A binder for ATP phosphoribosyltransferase from Pseudomonadota faces a mixed surface at this site: β-strands bearing hydrophobic and polar side chains, bordered by loops with prolines, charges and exposed backbone. It must cover the greasy parts without leaving polar groups buried and unpaired.

The target sequence is: MLARRIQSVQQAQERKYIVFHAPKSALERIAQKLPGAESPTILPLPGSSDKVAVHVVSSERVFWNTLETIQELGASSILVLPIEKMLE

The starting design, an 88-residue minibinder with three helices, is: HSGSEEEEERAERYFRIMALALTEFVRRVNAFIRRRGGNVSERELEEEMEREYRRVMRKYGGLFDEEERELIDAHFELLMRQYRRLFQ

All structures and binding changes here come from computation, with no laboratory measurement. Each round makes replacements in the running best, and replaced residues always belong to the binder.

## Round 1: Polar residues

The replacements are N30->F + R34->H + E68->Q + R85->F. N30 hydrogen-bonds to the target's backbone at P82 and E84, R34 and R85 form salt bridges with its E84 and E38, and E68 touches its P46. Incorporating the set is predicted to reduce affinity sharply. No reliable complex emerges. Removing so much polar pairing is a plausible cause, though no replacement can be singled out.

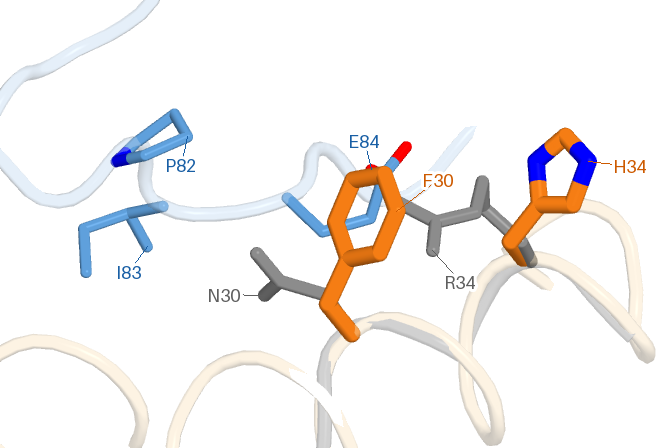
N30->F + R34->H overlaid on the earlier pose near target P82, I83 and E84, with old side chains gray, new ones orange and target residues blue. These views use one predicted model apiece and draw its polar contacts as dashes; some don't hold up in repeat predictions, and the text doesn't count them.

## Round 2: Position 71

L71->F changes a helix 3 leucine resting on the target's P44 and P46. Predicted binding is weaker. The ring touches the same prolines, so the contacts offer little explanation; leucine may simply fit better.

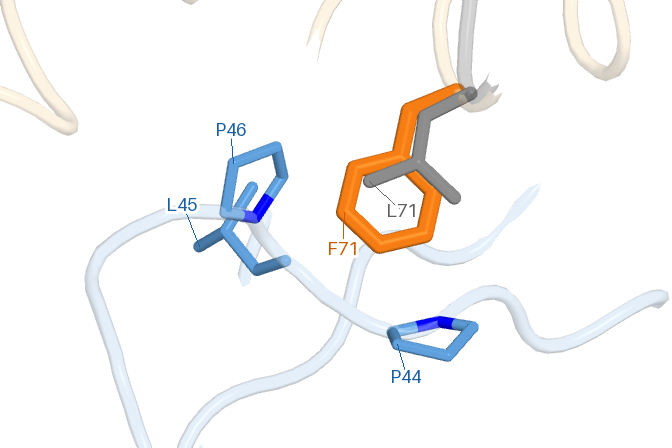
L71->F beside target P44, L45 and P46.

## Round 3: Positions 15, 22, 39 and 71

In F15->R + L22->I + N39->S + L71->R, F15 lies against the target's H21 and S77, L22 against its L79, and L71 against its prolines. N39 has no steady partner. The variant loses heavily on predicted affinity and has no dependable pose. The arginines probably put charge where nonpolar packing is needed.

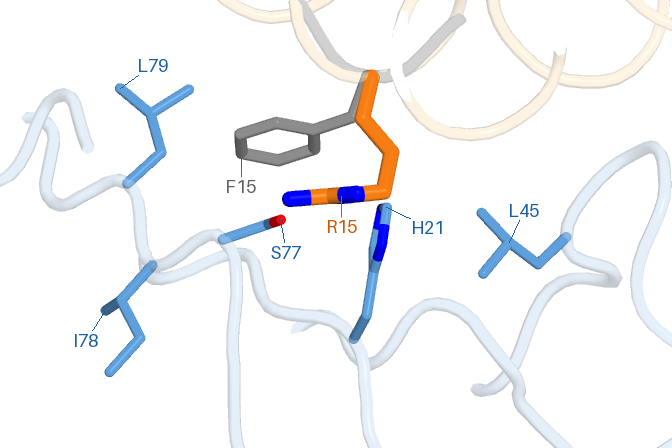
F15->R overlaid on the earlier pose near target H21, L45, S77 and L79.

## Round 4: All three helices

Next is R10->K + F15->M + L45->F + E68->F. R10 and E68 touch the target's P46, F15 meets its H21 and S77, and the binder's L45 grazes its M86. The variant is expected to perform worse than the running best. F45 now packs on target M86, F68 keeps P46, and M15 meets target H21 and L45. However, K10 and the binder's Y14 disengage, which may outweigh the gains.

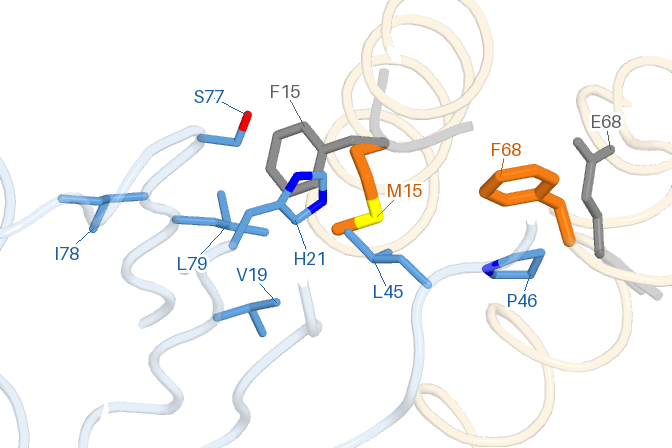
F15->M + E68->F near target H21, L45, P46 and S77.

## Round 5: Position 78

L78->N alters a helix 3 residue covering the target's T41, L43 and H55. Incorporating it is predicted to reduce affinity. Asparagine hydrogen-bonds to target T41 and H55 and reaches Y17, but leaves L43. Those bonds likely fail to repay the lost hydrophobic cover and the cost of stripping water from an amide.

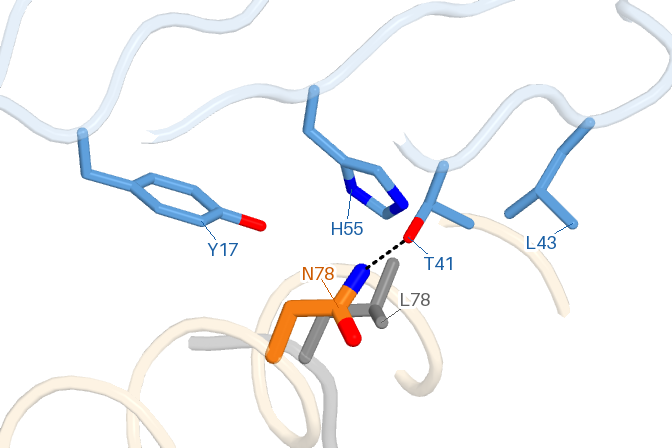
L78->N among target Y17, T41, L43 and H55.

## Round 6: Position 23

T23->R replaces a helix 1 threonine that only brushes the target's L79 and L81. Modelled binding is stronger, and this becomes the running best. Arginine packs on target L81, while the binder's A11 gains a backbone hydrogen bond to target P46 and contact with G47. The longer, more helix-friendly side chain may help seat the whole helix.

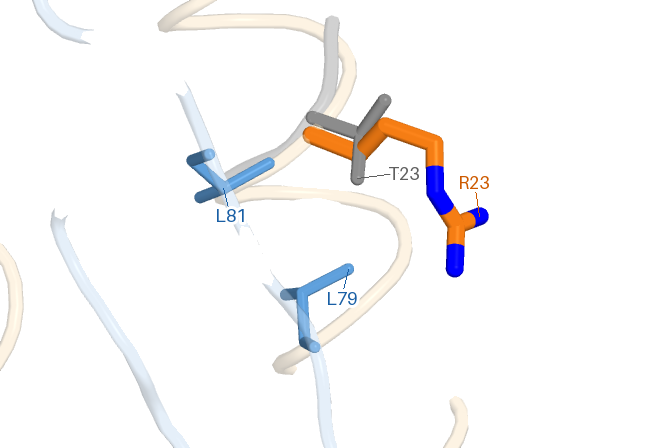
T23->R beside target L79 and L81.

## Round 7: Position 22

L22->V changes a leucine that now lightly touches the target's V19, L79 and L81. Against the running best, the variant loses badly on computed affinity. Valine only skims target Y17 and L81, and the binder's A11 leaves target G47. Short and β-branched, valine may underfill the space or unsettle the helix.

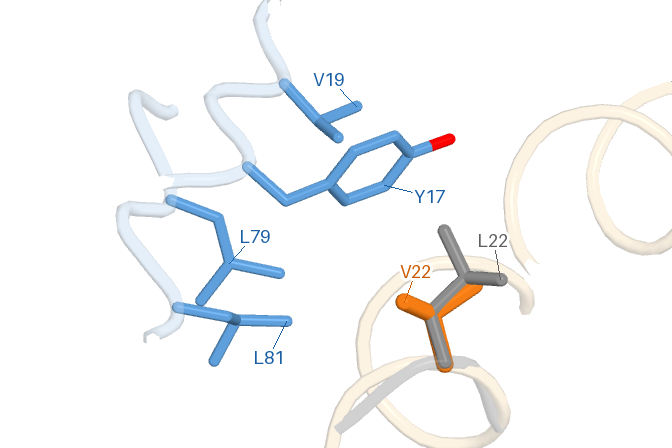
L22->V near target Y17, V19, L79 and L81.

## Round 8: Position 30

N30->L replaces the amide bonded to the target's backbone at P82 and E84. The variant is predicted to perform far worse than the running best. Leucine touches target P82 but cannot hydrogen-bond through its side chain. The amide therefore seems to anchor this loop, which also fits the phenylalanine result in round 1.

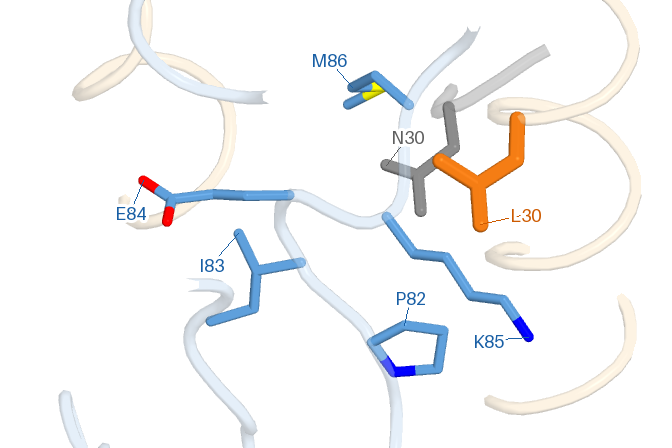
N30->L along the target loop from P82 to M86.

## Round 9: Helices 1 and 3

In E7->V + F15->I + L71->P + H75->M, E7 touches the target's G47, and F15 now spans its V19, F20, H21, L45 and S77. L71 sits on the target prolines, while H75 covers target L43 and hydrogen-bonds to H55. The set is expected to cut affinity steeply. No trustworthy pose results. A helix-breaking proline, a missing ring and a lost hydrogen bond could each contribute.

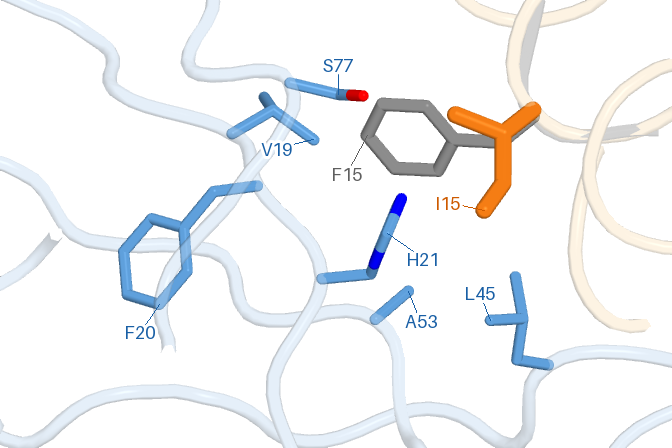
F15->I overlaid on the earlier pose near target V19, H21, L45 and S77.

## Round 10: Positions 15, 38, 74 and 75

F15->S + G38->L + A74->L + H75->L alters the same phenylalanine and histidine, a loop glycine grazing the target's M86 and L87, and an alanine against its L43. Predicted binding is much weaker, and the pose is uncertain. Serine may leave a hollow, while leucine at 74 may crowd the strand.

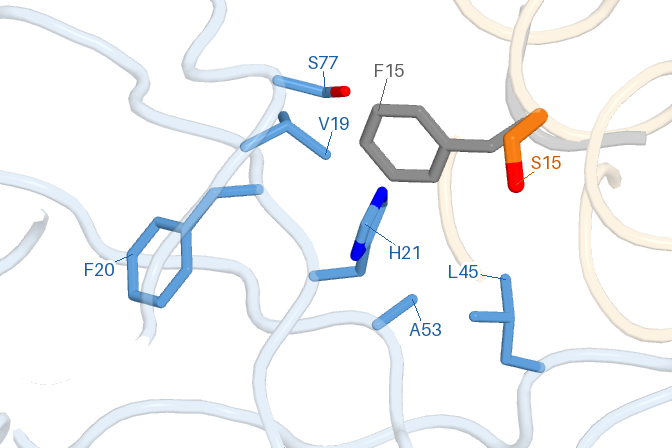
F15->S overlaid on the earlier pose near target V19, H21, L45 and S77.

## Round 11: Position 26

V26->P replaces a helix 1 valine resting on the target's L81. The variant loses by a wide margin on modelled affinity, with no credible complex. Proline lacks a backbone NH and probably distorts the helix, so this says little about valine's own contribution.

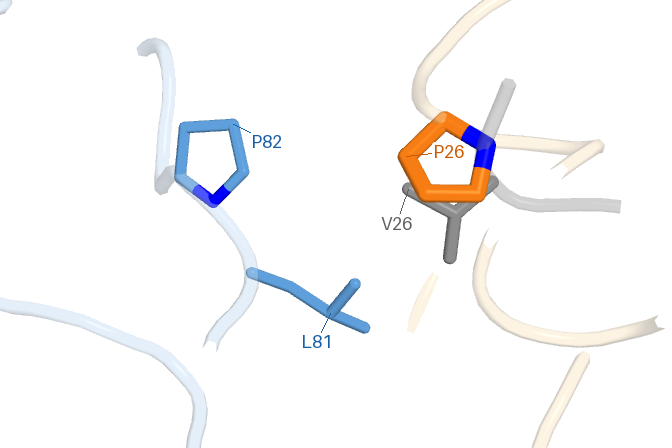
V26->P overlaid on the earlier pose beside target L81 and P82.

## Round 12: Position 14

Y14->M replaces a ring lying on the target's L45 and P46. The variant is predicted to perform much worse than the running best. Methionine holds no steady contact, and the binder's E7 and R10 also leave the target loop. A flat ring stacks well on proline and likely steadies this end of the helix.

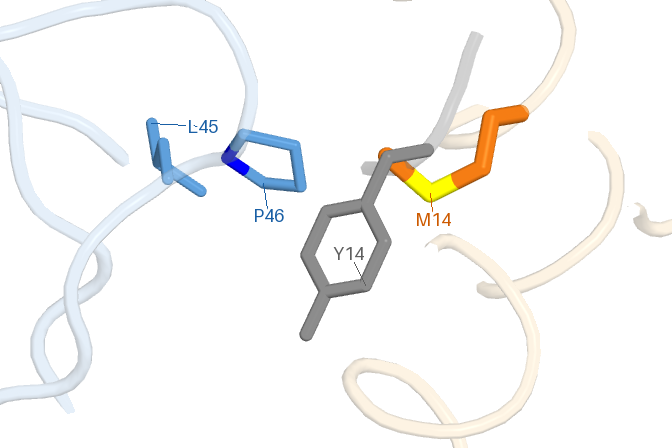
Y14->M beside target L45 and P46.

## Round 13: Positions 7, 15, 68 and 78

In E7->K + F15->M + E68->P + L78->R, E7 and E68 touch the target's G47 and P46, while F15 and L78 cover its strands. Incorporating these is predicted to reduce affinity greatly. The complex cannot be placed reliably. Another helical proline and a charge facing target L43 are both suspects.

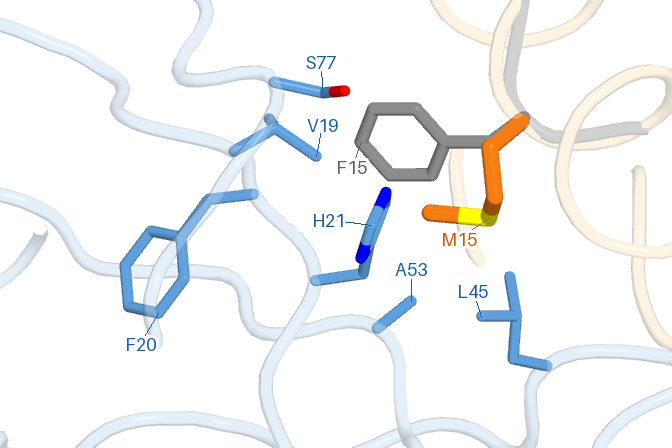
F15->M overlaid on the earlier pose near target V19, H21, L45 and S77.

## Round 14: Positions 7, 34, 39 and 82

The set is E7->D + R34->L + N39->S + Q82->K. E7 touches the target's G47, R34 pairs with its E84, and N39 is free. Q82 hydrogen-bonds to target R15 and packs on Y17 and V57. Computed binding is far weaker. D7 keeps its contact, but L34 loses the salt bridge and K82 retains only target V57. Lost pairing, along with a positive charge near target R15, may be responsible.

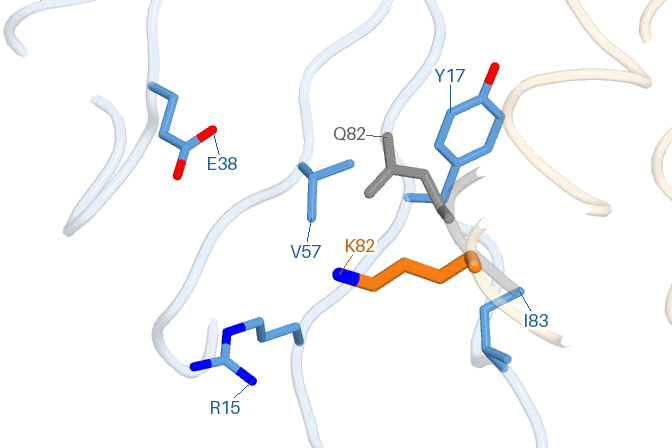
Q82->K among target R15, Y17, E38 and V57.

## Round 15: Positions 11, 22, 42 and 86

In A11->S + L22->M + E42->R + L86->N, A11 meets the target's L45, P46 and G47. L22 skims its strands, E42 has no steady partner, and L86 brushes its R15, E84 and K85. The variant wins on predicted affinity and becomes the running best.

S11 hydrogen-bonds to the target's P46 backbone, M22 packs on its L81, and R42 forms a salt bridge with its E88. N86 hydrogen-bonds to the target backbone at I83, E84 and M86. The binder's R23 leaves target L81. A firmer hold on the target's tail is a likely benefit, but the replacements share the credit.

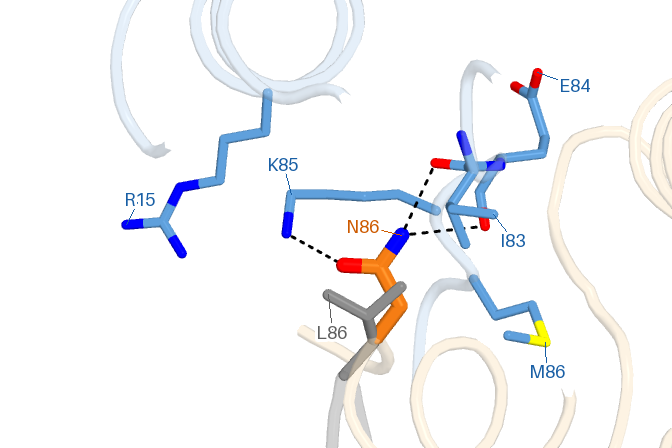
L86->N near target R15 and the stretch from I83 to M86.

## Round 16: Positions 8, 11, 68 and 71

E8->D + S11->G + E68->V + L71->G changes residues around the target's proline loop. E8 grazes its G47, S11 bonds to its P46, and E68 and L71 pack on P46, with L71 also on P44. The variant is expected to perform worse than the running best. V68 keeps its contact, but G11 barely reaches the target, G71 disengages, and D8 nears target D50. Lost packing, more flexible helices and charge repulsion may all contribute.

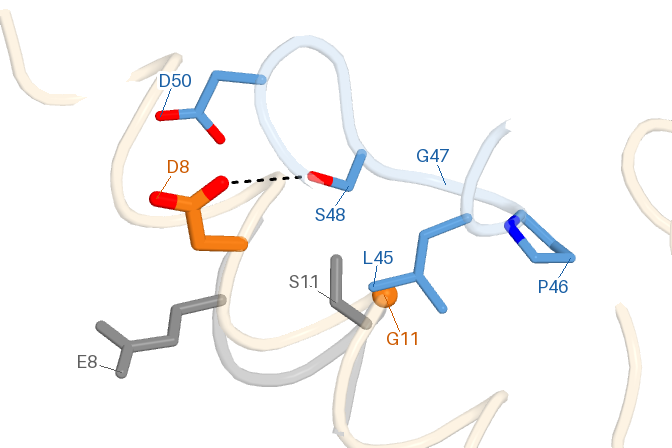
S11->G + E8->D near target L45, P46, G47 and D50.

## What this target wants

The best design comes from round 15 and carries A11->S + L22->M + T23->R + E42->R + L86->N. It is predicted to bind far better than the start, with a confidently modelled interface.

Its sequence is: HSGSEEEEERSERYFRIMALAMREFVRRVNAFIRRRGGNVSRRELEEEMEREYRRVMRKYGGLFDEEERELIDAHFELLMRQYRRNFQ

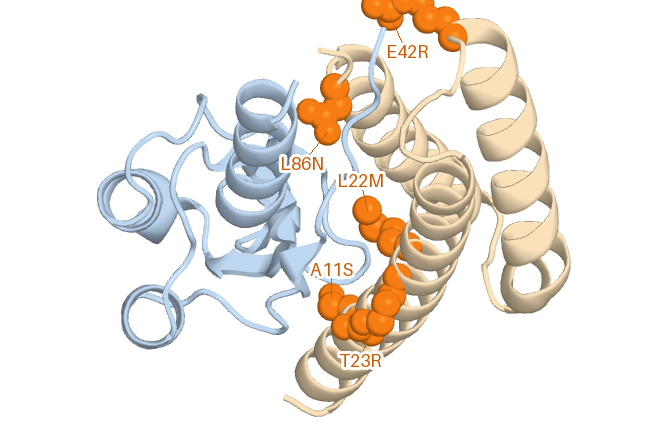
The final complex, with the target pale blue, the binder pale orange and side chains that differ from the start as orange spheres.

The predictions favor well-fitted nonpolar cover over the target's strands and proline loop: a ring at binder position 14, leucines at 71 and 78, and a side chain longer than valine at 22. Arginine is favored over threonine at 23. The binder's F15 and H75 also look worth keeping, although they change only in groups.

Along the target's tail, the predictions favor polar partners, most clearly asparagine at binder position 30. Grouped replacements also support asparagine at 86 and arginines at 34 and 42, facing target E84 and E88. They argue against proline or glycine in the contacting helices, charges over hydrophobic patches, and giving up good packing merely to add hydrogen bonds.